# Substitutions in a minibinder against asymmetrical bis(5'-nucleosyl)-tetraphosphatase

This site on asymmetrical bis(5'-nucleosyl)-tetraphosphatase, from the Terrabacteria group, spreads hydrophobic side chains across helices and loops, among charged residues and exposed backbone. The chemical problem is to cover the nonpolar surface without stripping water from polar groups and leaving them unpaired.

Target sequence: MLPILFIKKNKFKGVFMSTIFTKIIKKQIPGYLLYEDNLVVAFLDITQATKGHTLVVPKQEYRDILMVPEVVFAHLFKVVHQISKVLIDVFQAQGINLLNNNGKVAGQTVFHYHVHLIPRFDEKEINVVFKNNASLMLPQDYEKVQKAILVHLNK

The binder has 64 residues and presents an N-terminal loop and two helices to the target.

Starting binder sequence: QNRPYYSDQEQHIYKVVIRLLRIKKKRKLEEGDFEGAAKTNAQLKQVEKLLEEWKEMKAIVEAQ

Structure prediction before any mutation:
Amino acid sequence: MLPILFIKKNKFKGVFMSTIFTKIIKKQIPGYLLYEDNLVVAFLDITQATKGHTLVVPKQEYRDILMVPEVVFAHLFKVVHQISKVLIDVFQAQGINLLNNNGKVAGQTVFHYHVHLIPRFDEKEINVVFKNNASLMLPQDYEKVQKAILVHLNK
Amino acid sequence: QNRPYYSDQEQHIYKVVIRLLRIKKKRKLEEGDFEGAAKTNAQLKQVEKLLEEWKEMKAIVEAQ
Repeated sequence: MLPILFIKKNKFKGVFMSTIFTKIIKKQIPGYLLYEDNLVVAFLDITQATKGHTLVVPKQEYRDILMVPEVVFAHLFKVVHQISKVLIDVFQAQGINLLNNNGKVAGQTVFHYHVHLIPRFDEKEINVVFKNNASLMLPQDYEKVQKAILVHLNK
Repeated sequence: QNRPYYSDQEQHIYKVVIRLLRIKKKRKLEEGDFEGAAKTNAQLKQVEKLLEEWKEMKAIVEAQ
């Protein structure tokens, strides 16, 4: 007789590893699909922050930008580009936000890589505010930041 | 390594999908599409089960 702990461990591991986006991709949960190929799926975000709010998602569960293979990443952004143009045209949007949150601190709440396409019709729909520290910066501060980045890019 | 994440956003998605399926089922019944209503009800029961499983896993993880 198989031990009950072994059976629960296997079921528990399987449920833990599947995100809600994977369930939508696998048709276990209905979604409003817009696009599908071998690598990516696009479907409506149920919140509809603005009319036409869409998610573009790899079929594989990559947690964030650090985990997405380069080939998948490049292909996904070709799809993002095409759908963005469609959304602007269909809804006569005045602009579009592309939003990809990576990590809890940056606002990621589903840990399955995804890009939001958010057509814009009014400035008040989304209020993105960046802290501006320019008055505290000297040329040396910028040069130090630049050097640190360039050293790692050239490795 | 593969830490499970049971966010409030995932629960919200389940709840919205369930609400939409109930509305769709009601419309199909009103239209006399009983086969469509039965298919929609099967989807609804599946999603309700997935939400309950999600809640159980969340509770287990958070008790650790």

The structures here are modeled, and every effect on binding is predicted from them rather than measured. All substitutions are in the binder.

Trial 1. The substitutions are p.His12Phe + p.Val17Thr, in helix 1, where His12 grazes target Thr47 and Val17 rests on target Ile29 and Pro30. Once both are in the sequence, predicted affinity is about unchanged, and the starting design remains the running best. The pose shifts, with Phe12 settling against target Thr47 and Thr17 keeping only target Pro30. Binder Gln46 gains packing with target Gln28, while binder Leu50 leaves target Ile29, so gains and losses may cancel.

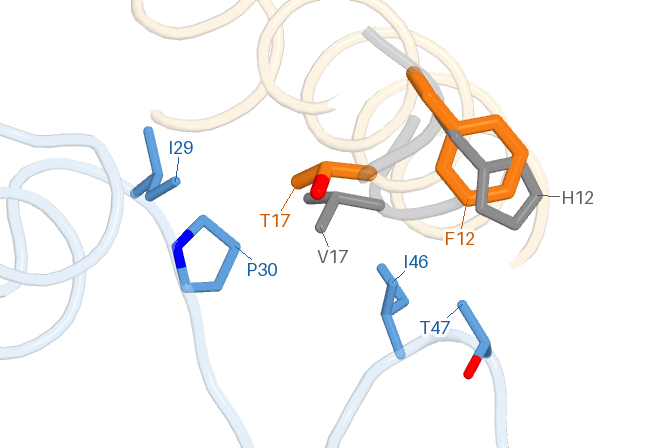
Binder p.Val17Thr and p.His12Phe near target Ile29, Pro30, Ile46 and Thr47, with old side chains gray, new ones orange and target residues blue. Throughout, dashed lines are the polar contacts of just the one model drawn; a bond that most other predictions lack is treated as absent in the text.

Trial 2. In helix 2, p.Leu50Asn + p.Met57Tyr replaces a leucine touching target Lys23, Gln28 and Ile29 and a methionine touching target Phe12 and Val15. The prediction for the pair: a worse binder. No reliable bound arrangement emerges. A polar amide may be a poor replacement for leucine, or the rigid ring may not fit where methionine does, but the effects cannot be separated.

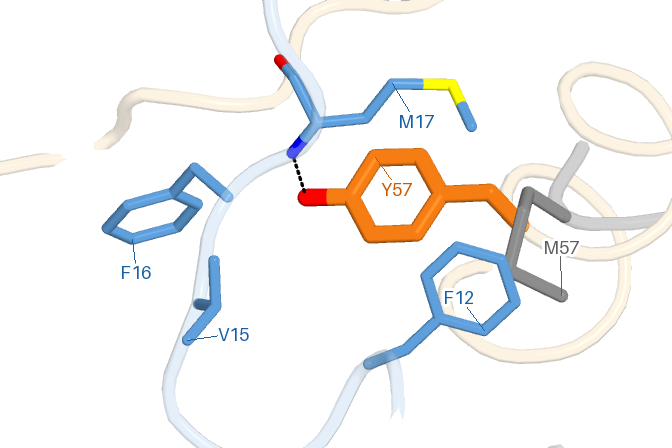
Binder p.Met57Tyr beside target Phe12, Val15, Phe16 and Met17.

Trial 3. The pair p.Ile13Met + p.Val47Thr alters both helices: Ile13 lies against target Ile20 and Ile46, and Val47 against target Ile29. Compared with the running best, it is predicted to enhance affinity, and both substitutions carry forward. Met13 contacts target Ile20, Phe21 and Val110, while Thr47 stays on target Ile29. Among other adjustments, binder Gln9 reaches target Thr109, and binder Tyr14 and Val17 lose target Ile29. The longer, unbranched methionine plausibly reaches further into the hydrophobic patch, though neither substitution is tested alone.

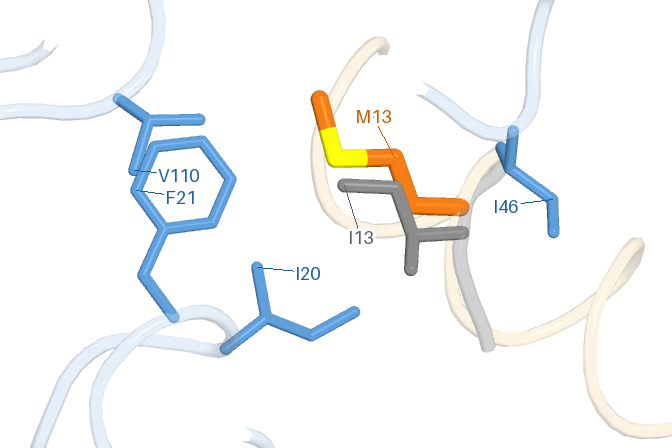
Binder p.Ile13Met among target Ile20, Phe21, Ile46 and Val110.

Trial 4. The substitution p.Tyr14Phe removes the hydroxyl from a helix 1 ring that touches target Ile20 and Lys23. If tested, it is expected to come out behind the running best. Phe14 keeps the same partners, but binder Tyr5 loses target Lys104 and binder Ser7 loses its packing with target Thr109. The local contacts do not explain the decline; the hydroxyl may help position the binder indirectly.

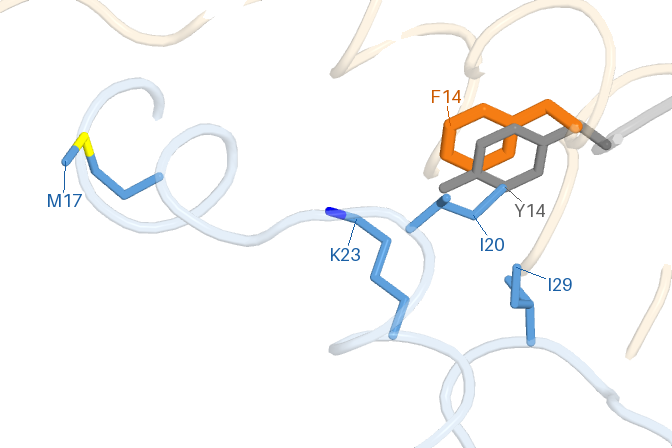
Binder p.Tyr14Phe with target Met17, Ile20, Lys23 and Ile29.

Trial 5. In helix 2, p.Glu53Trp replaces a glutamate lying against target Met17. If it is introduced, the predicted verdict for binding is severe impairment. The variant cannot be placed on the target with confidence. The indole may be too bulky here, or losing the charge may disturb the binder's own helix.

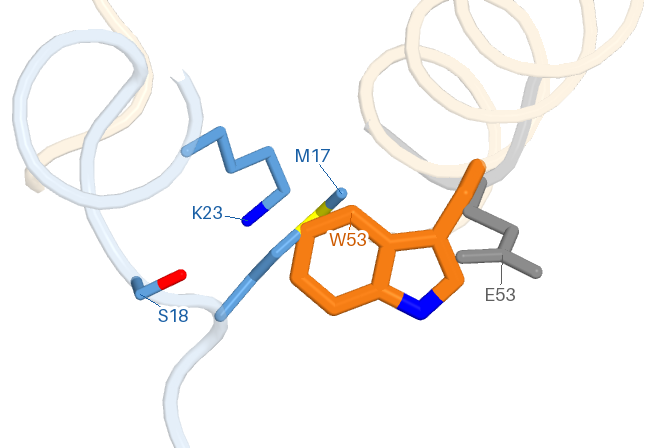
Binder p.Glu53Trp, laid onto the earlier design's pose, near target Met17, Ser18 and Lys23.

Trial 6. The pair p.Tyr14Phe + p.Leu21Phe changes helix 1, where Tyr14 meets target Ile20 and Lys23 and Leu21 meets target Pro30. With both in the sequence, computed affinity is much lower. The bound geometry is uncertain. Since p.Tyr14Phe alone costs less, the ring at binder position 21 probably adds a penalty, perhaps by crowding the target loop.

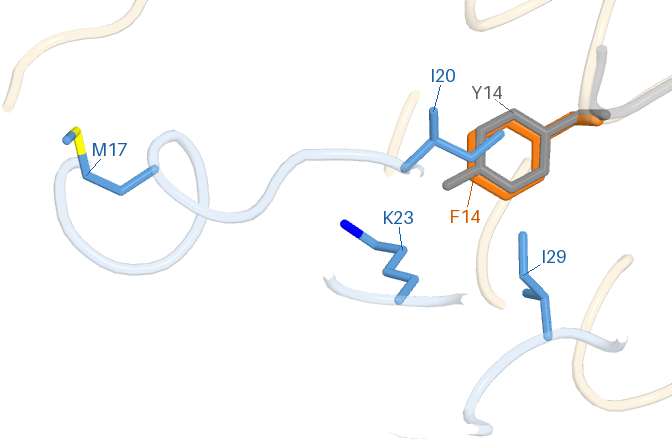
Binder p.Tyr14Phe, one substitution of this pair, beside target Met17, Ile20, Lys23 and Ile29.

Trial 7. The substitution p.Glu10Asp shortens a helix 1 side chain that touches target Ile20 and hydrogen bonds to its backbone. The modeled result: a far worse binder. No dependable pose is found. Aspartate keeps the charge but is a methylene shorter, which suggests that the carboxylate needs glutamate's reach to meet the target backbone.

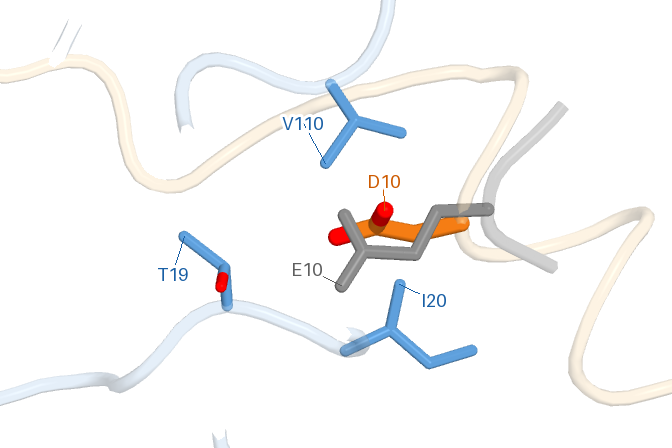
Binder p.Glu10Asp near target Thr19, Ile20 and Val110.

Trial 8. In helix 2, p.Leu50Tyr replaces a leucine that now contacts target Lys23 and Gln28. Compared with the running best, it is predicted to roughly preserve affinity, and Leu50 stays. Tyr50 keeps those contacts and adds target Ile29. The position appears to have room for a ring without rewarding the extra surface.

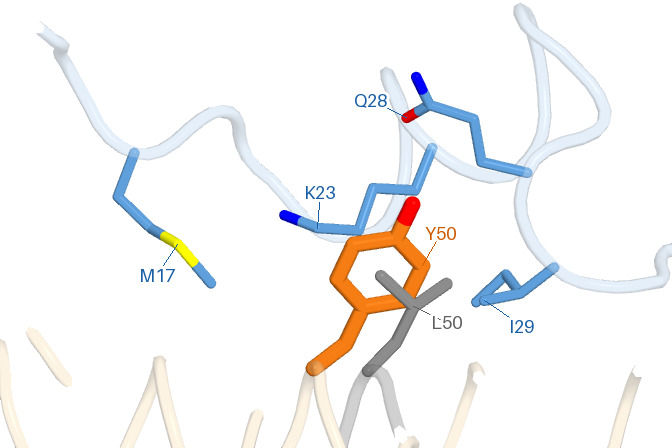
Binder p.Leu50Tyr with target Met17, Lys23, Gln28 and Ile29.

Trial 9. In the N-terminal loop, p.Tyr5Ala removes a ring that rests against target Lys104, Thr109 and Phe111. If tested, it should fall behind the running best, according to the prediction. Ala5 makes no lasting contact, and the binder shifts on the target. The ring likely anchors the loop across a gap that a methyl group cannot span.

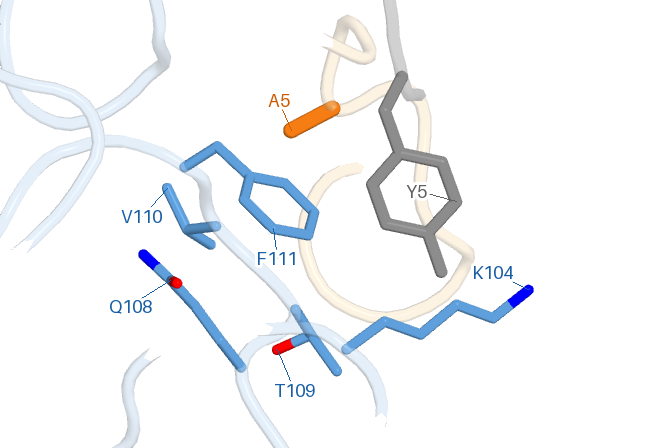
Binder p.Tyr5Ala near target Lys104, Thr109, Val110 and Phe111.

Trial 10. The substitution p.Val17Phe enlarges a helix 1 residue whose only partner is now target Pro30. If it is introduced, the computed verdict for binding is improvement, and it joins the running best. Phe17 contacts target Ile20, Ile24, Ile29, Gly31 and Ile46. Binder Tyr14 and Leu50 also regain target Ile29, and binder Gln43 meets target Pro30. The ring seems to fill an isoleucine-lined hollow that valine and threonine are too short to occupy.

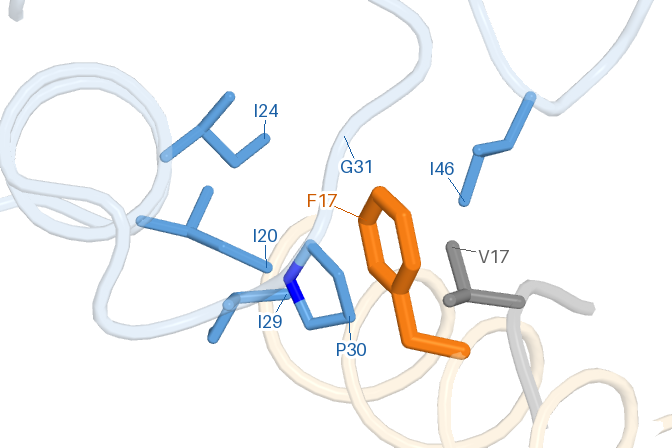
Binder p.Val17Phe among target Ile20, Ile24, Ile29, Pro30, Gly31 and Ile46.

Trial 11. The substitutions are p.Glu10Ile + p.Met13Phe, in helix 1. Glu10 hydrogen bonds to the backbone of target Ile20, and Met13 now touches target Ile20, Phe21 and Ile46. Once both are in place, affinity is expected to be far lower. The model gives no trustworthy pose. An isoleucine side chain cannot supply the hydrogen bond, and phenylalanine may be too rigid for methionine's space; either could be responsible.

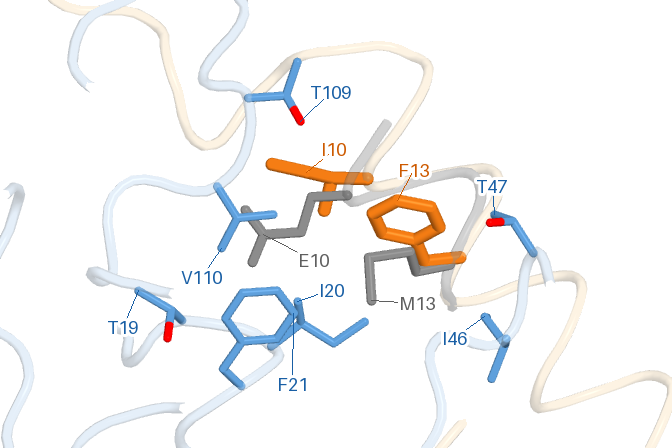
Binder p.Met13Phe and p.Glu10Ile with target Thr19, Ile20, Phe21, Ile46 and Val110.

Trial 12. In helix 2, p.Trp54Phe replaces a tryptophan that has no persistent contact with the target. The prediction: a better binder, which becomes the running best. Phe54 lies against target Met17. Elsewhere, binder Glu10 gains target Val110 and binder Tyr14 loses target Lys23. Aromatic rings pair well with methionine, and the smaller ring probably fits beside it more easily than the indole.

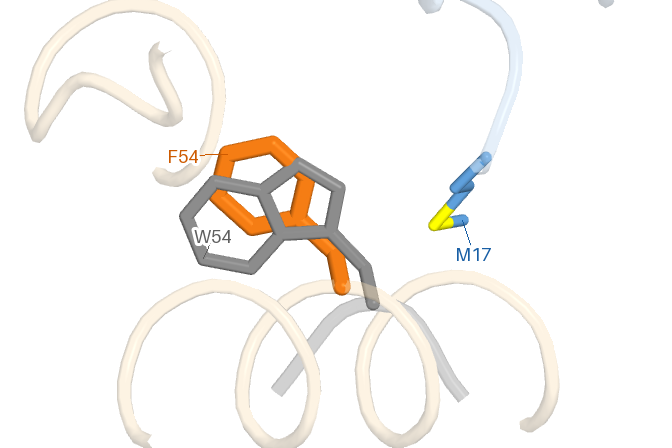
Binder p.Trp54Phe beside target Met17.

Trial 13. The pair p.Met13Ile + p.Tyr14Leu alters neighbors in helix 1: Met13 touches target Ile20, Phe21 and Ile46, and Tyr14 touches target Ile20 and Ile29. If tested, it is predicted to come out far behind the running best. Ile13 misses target Phe21, while Leu14 keeps the tyrosine's partners. The pose moves, and binder Tyr5, Ser7 and Phe17 lose packing with target Lys104, Thr109 and Ile20, respectively. Shorter side chains may seat the helix differently, with each substitution's share unresolved.

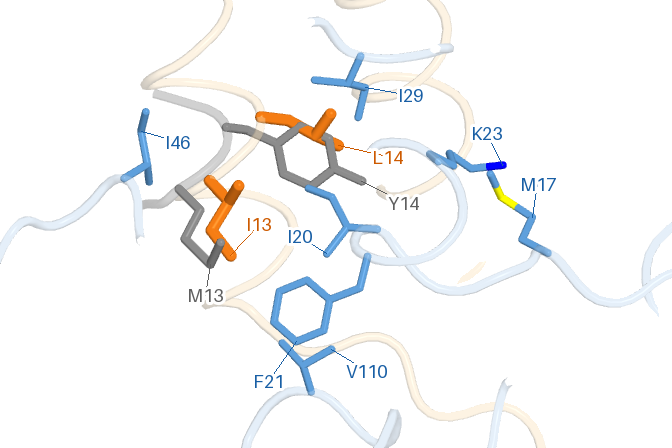
Binder p.Met13Ile and p.Tyr14Leu near target Ile20, Phe21, Lys23, Ile29 and Ile46.

Trial 14. In helix 1, p.Glu10Val replaces the glutamate that contacts target Ile20 and Val110 and hydrogen bonds to the backbone of the former. If it is introduced, the modeled verdict for binding is a large impairment. Val10 still touches target Ile20 but makes no hydrogen bond. Binder Ser7 loses both its packing and its hydrogen bond with target Thr109, and binder Met13 leaves target Phe21. Together with the aspartate result, this suggests that the position needs both length and a hydrogen bond acceptor.

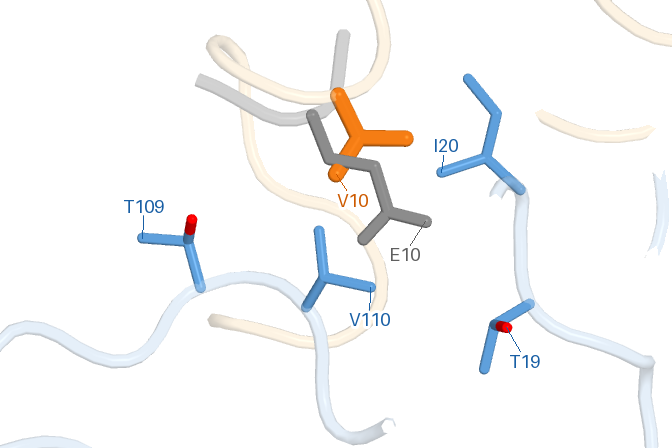
Binder p.Glu10Val with target Thr19, Ile20, Thr109 and Val110.

Trial 15. The substitutions are p.Pro4Tyr + p.Leu50Ala. Pro4, in the loop, only brushes target Phe16, while Leu50, in helix 2, now covers target Met17, Lys23 and Ile29. With both in the sequence, predicted affinity is lower. Tyr4 meets target Phe111, and binder Arg3 gains contact with target Thr19 and a hydrogen bond to the backbone of target Ser18. Ala50, however, retains only target Lys23. Lost hydrophobic coverage may outweigh the gains, though removing proline could also loosen the loop.

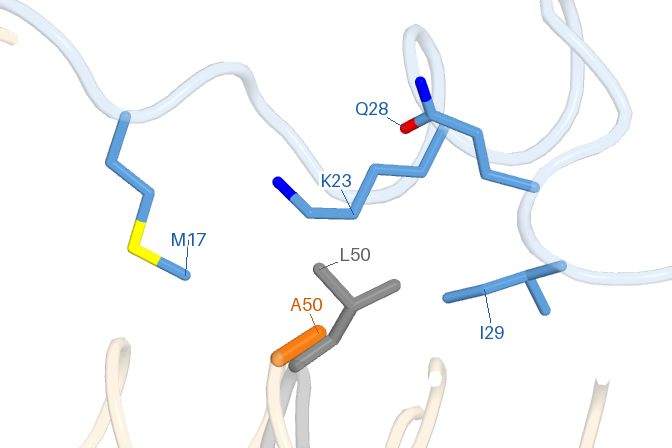
Binder p.Leu50Ala near target Met17, Lys23, Gln28 and Ile29.

Trial 16. The pair p.Phe17Trp + p.Leu50Glu changes the helix 1 ring in the target's isoleucine-lined hollow and the helix 2 leucine on target Met17, Lys23 and Ile29. Once both are present, computed affinity is much lower. Trp17 contacts target Pro30, Gly31, Tyr32 and Ile46, giving up target Ile20, Ile24 and Ile29. Glu50 forms a salt bridge with target Lys23 but loses the leucine's other partners. The indole may be too large for the hollow, and the ion pair may not repay the lost nonpolar contact, but neither effect is isolated.

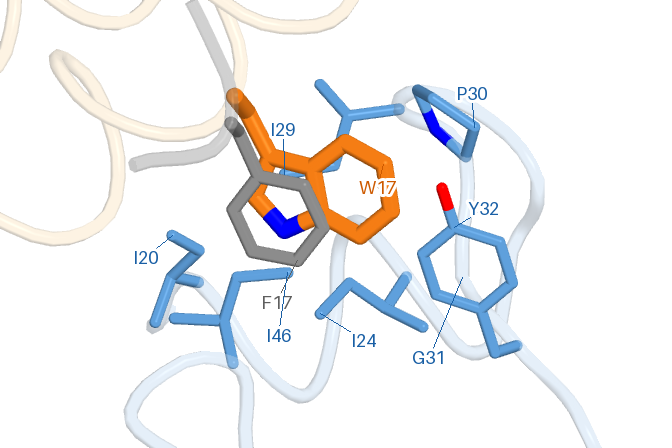
Binder p.Phe17Trp among target Ile20, Ile24, Ile29, Pro30, Tyr32 and Ile46.

The best design overall carries p.Ile13Met + p.Val17Phe + p.Val47Thr + p.Trp54Phe. It is predicted to bind far better than the starting design, and its interface is modeled with confidence.

Final binder sequence: QNRPYYSDQEQHMYKVFIRLLRIKKKRKLEEGDFEGAAKTNAQLKQTEKLLEEFKEMKAIVEAQ

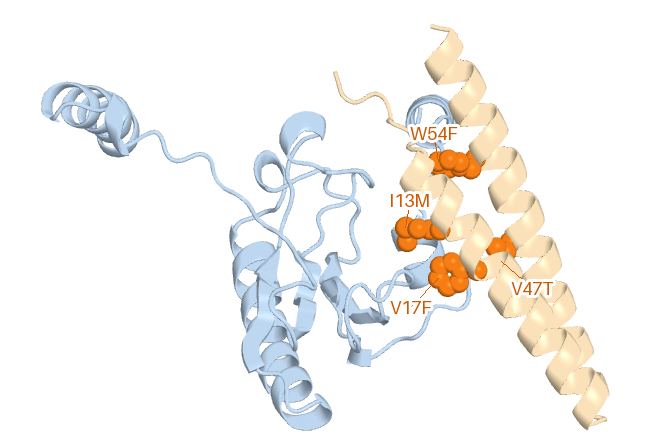
The whole final complex, with the target pale blue, the binder pale orange and the side chains that differ from the start as orange spheres.

The predictions favor a binder whose first helix fills the hydrophobic surface formed by target Ile20, Phe21, Ile24, Ile29 and Ile46. Phenylalanine suits binder position 17, and tyrosine does better than phenylalanine at 14. Flexible methionine appears to suit position 13, although that evidence comes only from paired substitutions, and the contribution of binder Thr47 is likewise unresolved. Beside this core, binder position 10 calls for glutamate, which can hydrogen bond to the backbone of target Ile20.

At the edges, the predictions favor binder Tyr5 against target Lys104 and Phe111, binder Phe54 against target Met17, and a sizable, largely nonpolar side chain such as leucine or tyrosine at binder position 50. They argue against shortening binder Glu10 or making it nonpolar, removing the ring at position 5, and placing tryptophan at 53 or 54. With less certainty, because these are tried only in pairs, they also disfavor tryptophan at binder position 17, phenylalanine at 13 or 21, and alanine, asparagine or glutamate at 50.